Substitutions in a nanobody designed against a tail assembly chaperone

Target, a tail assembly chaperone: MSLDKYKLPLCMVDGVEFALDDAPEVKVTVRMPIQANKKFSFGWARRLPIKDGVLEASPFDVVAAQKVEFFETQIVKIEGVDKPETFWKDYPLALEEIWEKVQAALPEYQDQLEEEAKN

Starting nanobody: QVQLQESGGGLVQAGGSLRLSCTVSGRTSTVGMMGWFRQAAGKGREFVAAMPLSTGKTYHTDSVKGRFTISKDSAKNTMYLQMNSLKPEDTAVYYCAHQPVGYRDYLDQSKYNWGQGTQVTVSS

This is the structural model for those sequences.
């Protein structure tokens, strides 16, 4: 019996590196927010607005909750900057570029997980 | 910040079509989530459709699925709402919205950038 199905994917453990287009010396390593990343999914879901015990969320609320949870909990490291602890506050357009790159890359890593599940 | 200019509203008979436009300008006009909300007289503002400016994924509320299509023309910095098979219950003021780009500001709906609204009236 293979134990591989009990391992976490490397894109959730070691992370995946992204660079900024116009500042390629800045490297951001992230844990990919694939479906298997349950801590990420639970984390952003609890940020959604609830009114009278009922979830009231638009896609704006969902994306906002996902961004907050992602940038607060899924960044492994930021290299090539003086103050990584304030980087997203100082450079919100870099936040948006990283978010876009991560979203574009998600299908590749989600497919990898599906291949492992078939085995 | 971000400035939004809406157009395309008007009076139309049931079954007809309209296309709303929202032109976006400003420093962050190419990023973030954008979409449409509507407010009928005496009602609260409700979500209609949205899309991130950076990807093609779209979202629509159930009551407009199959009839309304959100899209963008990145070269013109313009977002569209194509409204087909219009019904009298679609009558409302339609607002374009842009979610802010500042750190954590996107959590606060009161900080969204809103257009002035355009009236859509569907006669029976």
């Amino acid at each position: 019996m293979s134990l591989d199905k009990y391992k976490l994917p490397l894109c959730m453990v070691d992370g995946v590196e992204f660079a900024l287009d116009d500042a390629p010396e800045v490297k951001v390593t992230v844990r990919m927010p694939i479906q298997a990343n349950k801590k990420f999914s639970f984390g952003w879901a609890r940020r959604l607005p609830i009114k009278d015990g009922v979830l009231e969320a638009s896609p704006f609320d969902v994306v906002a909750a996902q961004k907050v949870e992602f940038f607060e909990t899924q960044i492994v490291k930021i290299e090539g900057v003086d103050k990584p602890e304030t980087f997203w506050k100082d450079y919100p357009l870099a936040l948006e570029e990283i978010w876009e790159k991560v979203q574009a890359a998600l299908p590749e890593y989600q497919d990898q997980l599906e291949e492992e599940a078939k085995n | 910040q971000v400035q939004l200019q809406e157009s395309g509203g008007g009076l139309v008979q049931a079954g007809g079509s309209l296309r709303l436009s929202c032109t976006v300008s400003g420093r962050t006009s190419t990023v973030g989530m954008m979409g449409w909300f509507r407010q009928a007289a005496g009602k609260g503002r409700e979500f209609v459709a949205a899309m991130p400016l950076s990807t093609g994924k779209t979202y629509h509320t159930d009551s407009v699925k199959g009839r309304f299509t959100i899209s963008k023309d990145s070269a013109k910095n313009t977002m569209y709402l194509q409204m087909n098979s219009l019904k009298p219950e679609d009558t409302a003021v339609y607002y374009c919205a842009h979610q802010p780009v500042g750190y954590r500001d996107y959590l606060d709906q009161s900080k969204y950038n809103w257009g002035q609204g355009t009236q859509v009236t569907v006669s029976s």

The site is largely helical, and residues are numbered sequentially along each chain, not by an antibody scheme. All structures and binding effects described here are computed, and none has been measured.

Target F60 is surrounded by binder M33, F37, F47, A50, Q99 and Y112. In the binder's CDR3 loop, Y106 and L107 cover target A64 and V68, Y103 lies against target W88, K89 and L95, and R104 forms a salt bridge with target E72. Binder V31 and V101 meet the acidic target residue E96, and binder S54 meets target E100. Each mutant is made from, and compared with, the best design so far, called the parent sequence.

1. When T to I at position 28, V to A at position 31 and M to I at position 33 enter the binder, predicted affinity falls. Binder I28 loses a marginal contact with target L93, while A31 still meets target E96. Binder I33 keeps target F60 but loses V63, perhaps because the branched side chain lacks methionine's reach.

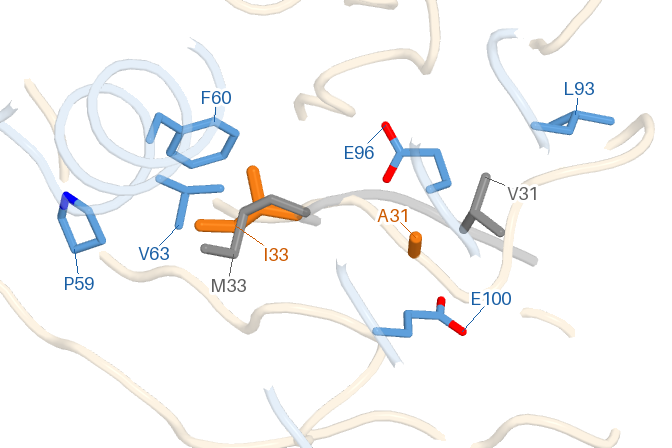
Binder positions 33 (M to I) and 31 (V to A) near target F60, V63 and E96, with old side chains gray, new ones orange and target residues blue. Each close-up shows one of several predicted models, with close polar atoms joined by dashes; the text goes by what most predictions agree on, which may be fewer bonds.

2. With A to V at position 97, Y to F at position 106 and Y to G at position 112, the binder is expected to bind far less avidly. No reliable complex emerges. In the parent sequence, Y106 rests on target A64, K67 and V68, and Y112 on target F60, which binder A97 grazes. Removing the Y112 ring plausibly uncovers part of that hydrophobic side chain.

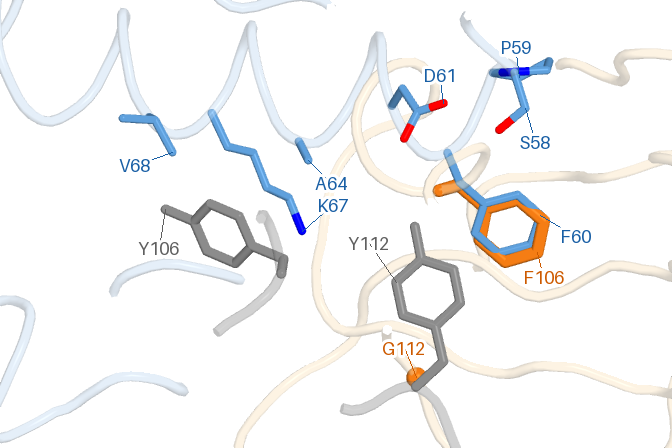
Binder positions 106 (Y to F) and 112 (Y to G), overlaid on the parent pose near target F60, A64 and K67.

3. If the binder takes A to Y at position 50, Y to N at position 59 and V to I at position 101, it is predicted to bind less strongly. Binder Y50 reaches target V63 as well as F60, I101 stays on target E96, and Y112 gains a hydrogen bond to target D61. However, the small, polar N59 leaves target P59, a loss that may outweigh these gains.

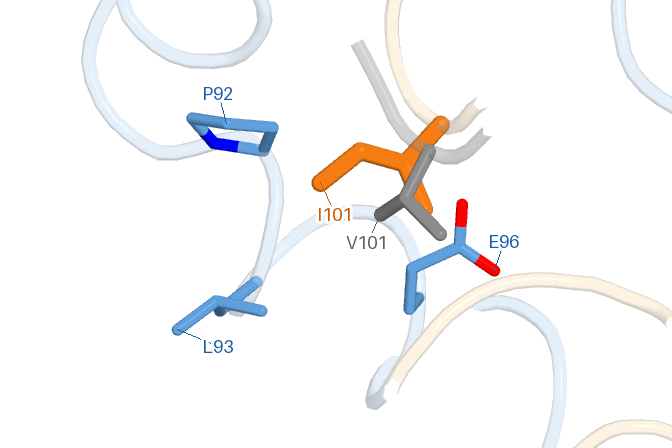
Binder position 101 (V to I) with target P92, L93 and E96.

4. The model suggests that A to W at position 97, Y to Q at position 106 and L to F at position 107 leave affinity much lower. The mutant cannot be placed with confidence. Binder Y106 and L107 previously covered target A64 and V68, a nonpolar patch that glutamine may suit poorly, and W97 could crowd the space beside target F60.

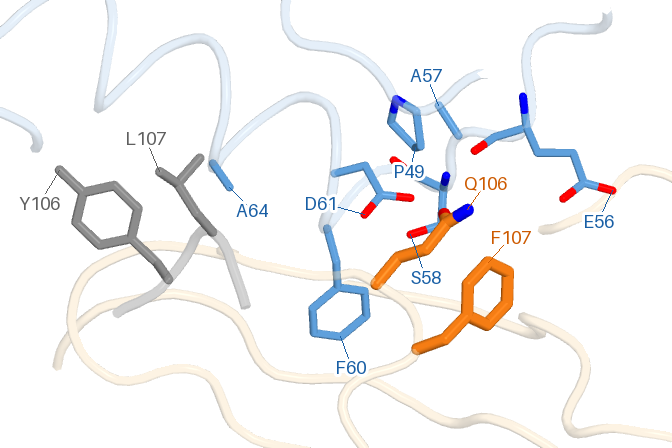
Binder positions 106 (Y to Q) and 107 (L to F), overlaid on the parent pose near target F60, D61 and A64.

5. The mutant with M to A at position 33, G to D at position 56 and Y to G at position 103 should, by prediction, bind far less avidly than the parent sequence. Its pose is uncertain. Binder G56 had no lasting contact, but the two truncations remove side chains that lay on target F60 and V63 and on target W88, K89 and L95, probably sacrificing hydrophobic packing.

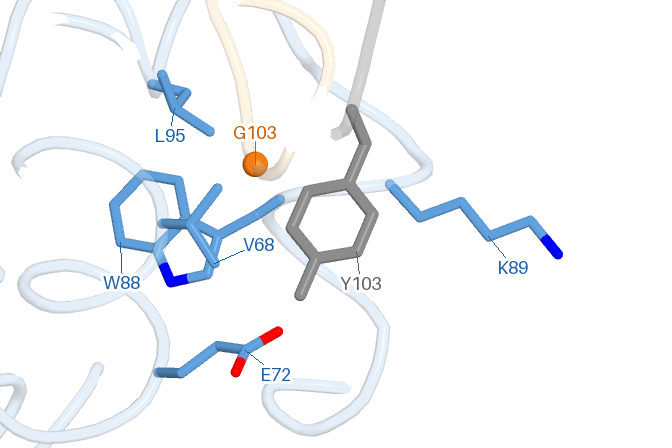
Binder position 103 (Y to G), overlaid on the parent pose near target W88, K89 and L95.

6. The expectation is that G to I at position 32, A to G at position 97 and Y to Q at position 112 greatly weaken binding. No dependable pose is found. Binder G32 and A97 only brushed target E96 and F60, respectively. Isoleucine may not fit where glycine did, and glutamine may be a poor replacement for a ring against target F60.

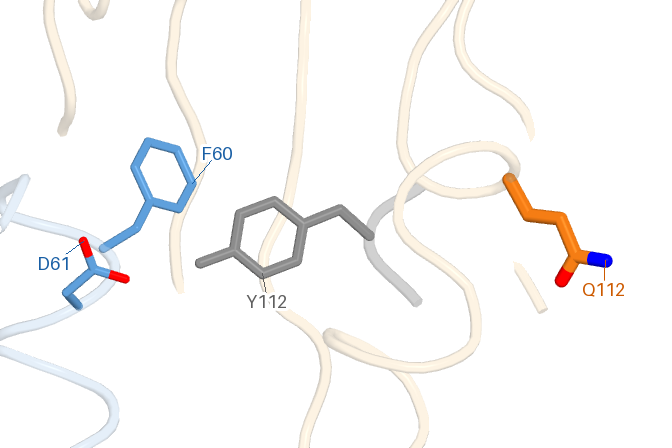
Binder position 112 (Y to Q), overlaid on the parent pose near target F60 and D61.

7. When S to R at position 54, G to T at position 102 and Y to R at position 103 are introduced, computed affinity falls. Binder R54 adds a salt bridge to target E100 and contact with E96, T55 meets target E100, and T102 reaches target K67. Yet R103 only skims target V68 and K89, suggesting that the gains cannot replace tyrosine's packing against target W88 and L95.

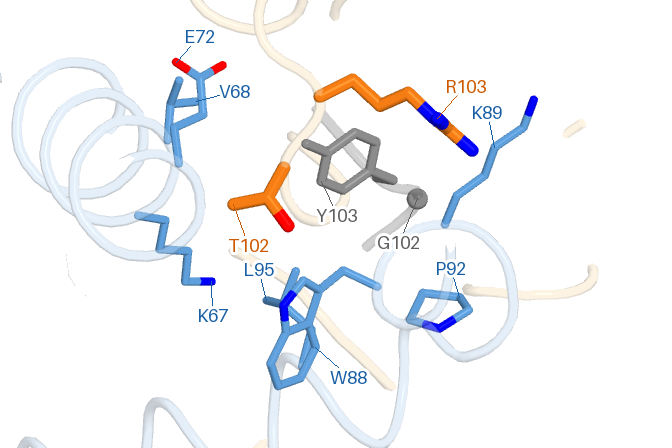
Binder positions 103 (Y to R) and 102 (G to T) with target K67, W88, K89 and L95.

8. With G to K at position 32, G to D at position 35 and Y to F at position 112, the binder is predicted to bind far less avidly. The complex is unresolved. Position 112 keeps the ring that met target F60, so the likelier difficulty is placing charged side chains where binder glycines sat close to target E96 and F60.

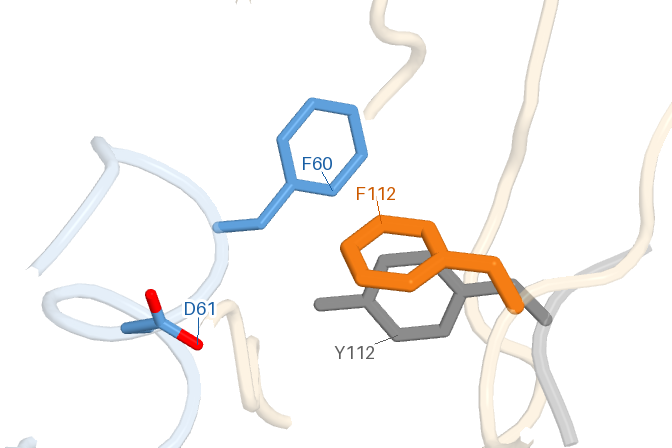
Binder position 112 (Y to F), overlaid on the parent pose near target F60 and D61.

9. If the binder takes M to R at position 33, Y to F at position 59 and G to E at position 102, it is expected to bind much less strongly. No trustworthy pose results. Previously, binder Y59 lay on target P59 and G102 grazed target P92. Arginine puts a charge where binder M33 met the nonpolar target F60 and V63, which is probably unfavorable.

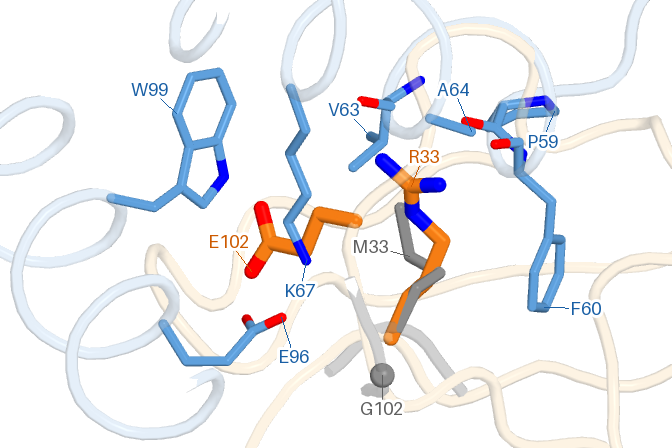
Binder positions 33 (M to R) and 102 (G to E), overlaid on the parent pose near target F60, V63 and E96.

10. The model suggests that G to P at position 35, S to T at position 54 and Y to F at position 103 leave affinity far lower. Without a reliable pose, contacts cannot explain this. The substitutions facing target E100 and W88 are conservative, whereas proline might distort the binder backbone near target F60.

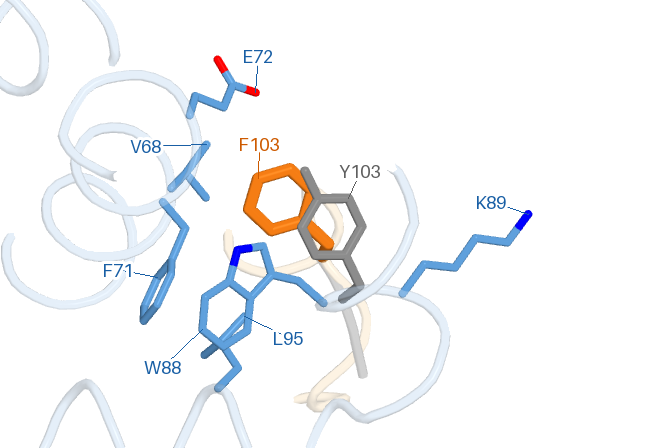
Binder position 103 (Y to F) with target F71, E72, W88 and L95.

11. The mutant with V to N at position 101, Y to W at position 106 and L to D at position 107 is expected to bind far less avidly than the parent sequence. It has no well-defined placement. Binder V101 formerly met target E96. Over target A64 and V68, aspartate would bring charge to a nonpolar surface, and tryptophan may be too bulky.

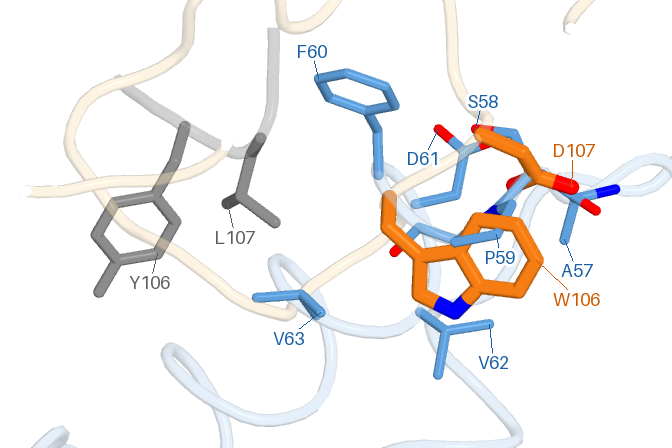
Binder positions 106 (Y to W) and 107 (L to D), overlaid on the parent pose near target F60, D61 and V63.

12. The prediction is that V to A at position 31, Y to L at position 59 and V to Y at position 101 strengthen binding, and this mutant becomes the parent sequence. Binder A31 adds target P92, Y101 trades target E96 for P92, and L59 meets target V63 as well as P59. The pose shifts: binder Y103 gains target F71 and a hydrogen bond to E72, and binder L107 reaches target R47. Binder S54 leaves target E100, Y106 leaves target V68, and Q99 loses its hydrogen bond to the target F60 backbone. A ring against proline is a plausible benefit, but no substitution is isolated, and A31 also appeared in mutant 1.

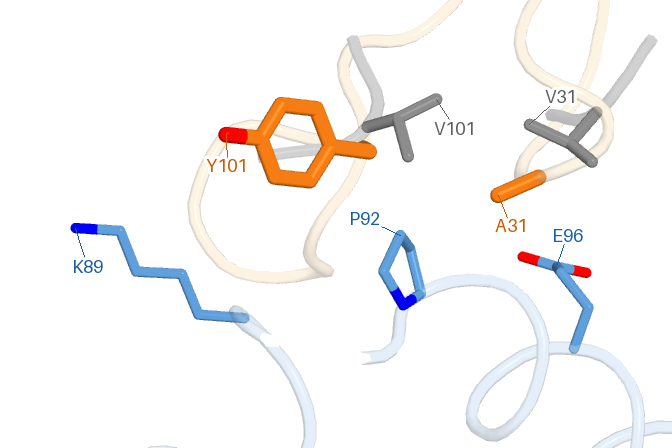
Binder positions 31 (V to A) and 101 (V to Y) near target K89, P92 and E96, with the old binder overlaid on the new pose.

13. When G to D at position 56, Y to H at position 103 and L to W at position 107 are introduced, predicted affinity falls sharply. The pose is uncertain. Histidine may not fill binder Y103's place among target V68, F71, W88 and L95, and tryptophan may overfill leucine's place on target A64 and A65. Binder D56 could also repel target E100.

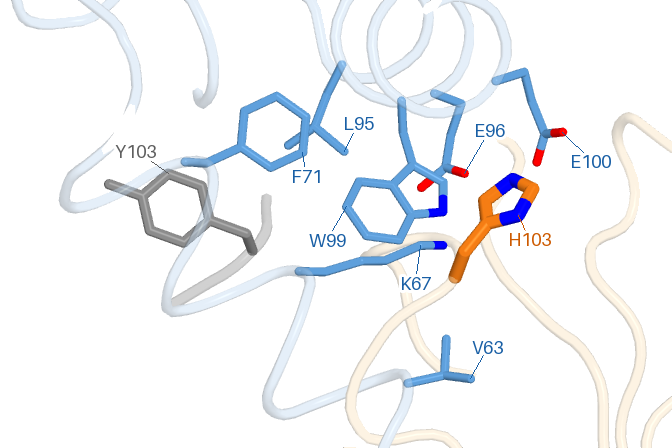
Binder position 103 (Y to H), overlaid on the parent pose near target K67, F71 and L95.

14. With T to I at position 28, A to G at position 50 and P to N at position 52, the binder is predicted to bind more avidly, and all three pass into the parent sequence. Binder N52 hydrogen-bonds to target E96, where proline had no stable contact, while neither I28 nor G50 holds a contact, so position 50 gives up target F60. Binder K57 gains a salt bridge with target E100, and Y106 regains target V68. Binder A31, F47 and Y103 lose target E96, P59 and L95, respectively. Better pairing with the target's acidic residues may outweigh those losses.

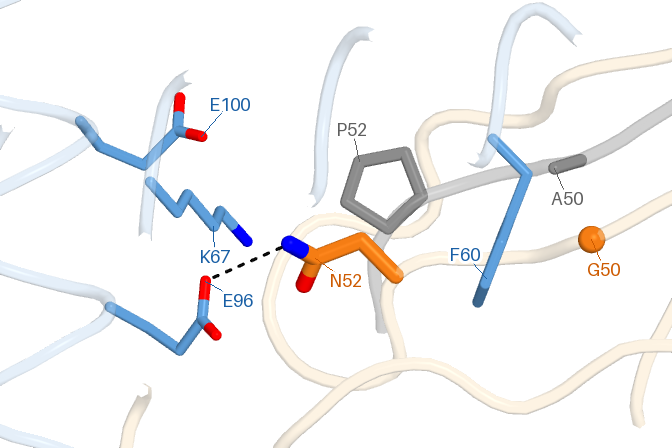
Binder positions 52 (P to N) and 50 (A to G) with target F60, E96 and E100.

15. If the binder takes K to N at position 57, G to F at position 102 and Y to N at position 103, it is predicted to bind much less strongly. No convincing complex forms in the model. Asparagine can reproduce neither binder K57's salt bridge to target E100 nor Y103's ring packing on target F71 and W88, and F102 may crowd target W88 and K89.

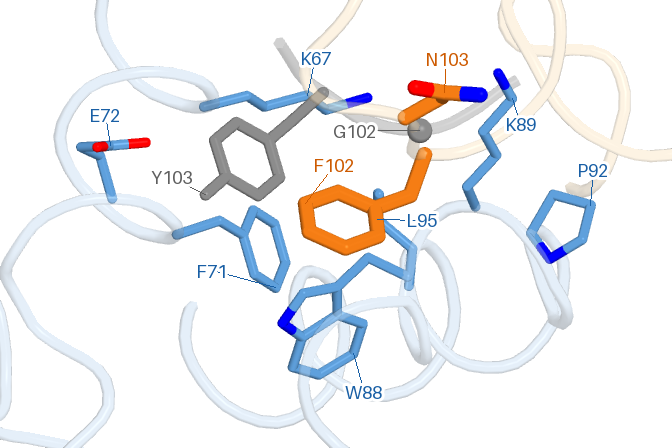
Binder positions 102 (G to F) and 103 (Y to N), overlaid on the parent pose near target F71, E72 and W88.

16. The model suggests that A to I at position 31, G to P at position 102 and Y to F at position 103 leave affinity much lower. Binder I31 keeps target P92 and L93, P102 loses glycine's faint contacts, and L107 trades target V68 for D61. Binder F103 retains target V68, F71 and W88 and adds L95, but loses the hydrogen bond to target E72. The missing hydroxyl may matter, although proline could also strain the loop.

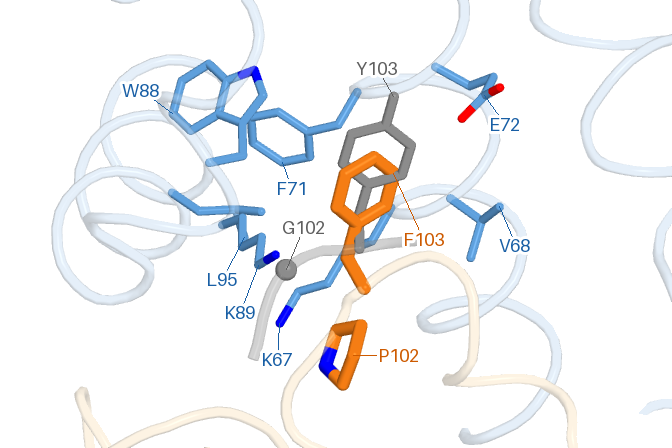
Binder positions 103 (Y to F) and 102 (G to P) with target V68, F71, E72 and W88.

17. The mutant with G to R at position 32, N to W at position 52 and K to Y at position 57 should, by prediction, bind far less avidly than the parent sequence. It cannot be positioned reliably. The side chains that paired with target E96 and E100 are gone, and the added bulk, including arginine where glycine brushed target E96, may obstruct this side of the interface.

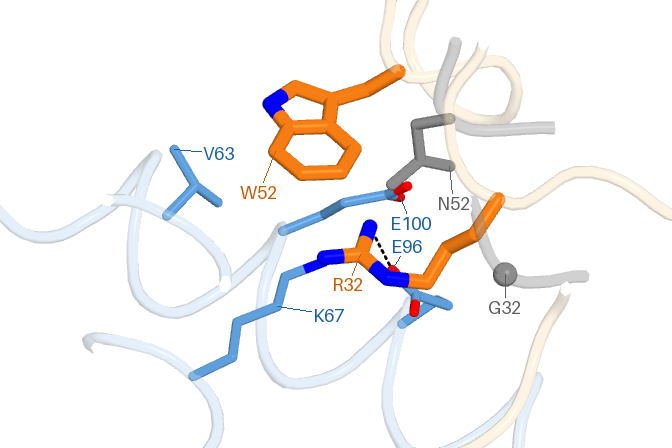
Binder positions 32 (G to R) and 52 (N to W) with target K67, E96 and E100.

The best design is mutant 14, predicted to bind far more strongly than the starting nanobody. It carries A31, L59 and Y101 from mutant 12, together with I28, G50 and N52.

Final sequence: QVQLQESGGGLVQAGGSLRLSCTVSGRISTAGMMGWFRQAAGKGREFVAGMNLSTGKTLHTDSVKGRFTISKDSAKNTMYLQMNSLKPEDTAVYYCAHQPYGYRDYLDQSKYNWGQGTQVTVSS

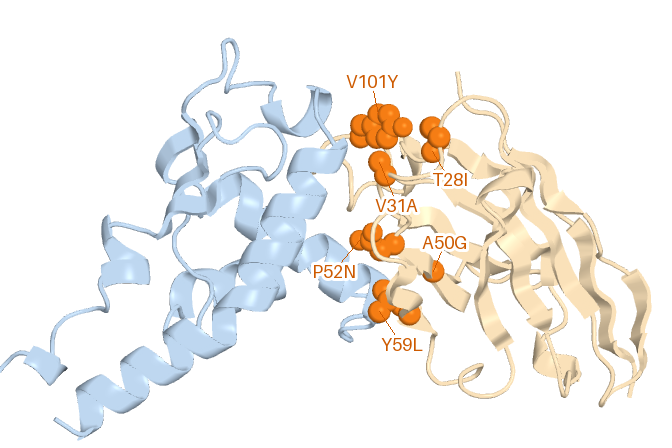
The whole final complex, with the target pale blue, the binder pale orange and side chains that differ from the start as orange spheres.

The predictions favor a binder that covers this target's nonpolar surface and pairs with the acidic residues around it. Binder M33, F37, F47, Q99 and Y112 enclose target F60 in a mostly hydrophobic, aromatic cluster. Binder Y103 supplies both a ring against target V68, F71 and W88 and a hydrogen bond to target E72, which also pairs with binder R104. Tyrosine at 106 and leucine at 107 suit the target helix around V68. The favored combination also sets a small A31 and an aromatic Y101 on target P92, an aliphatic L59 on target P59, a hydrogen-bonding N52 at target E96 and a positive K57 at target E100.

Because substitutions always come in groups, the preference at any one position remains an inference. With that limit, the predictions disfavor replacing binder M33, A97, Y103, Y106, L107 or Y112, putting larger residues in place of binder G32, G35 or G102, placing an acid at binder position 56, and removing the polar partners of target E96 and E100.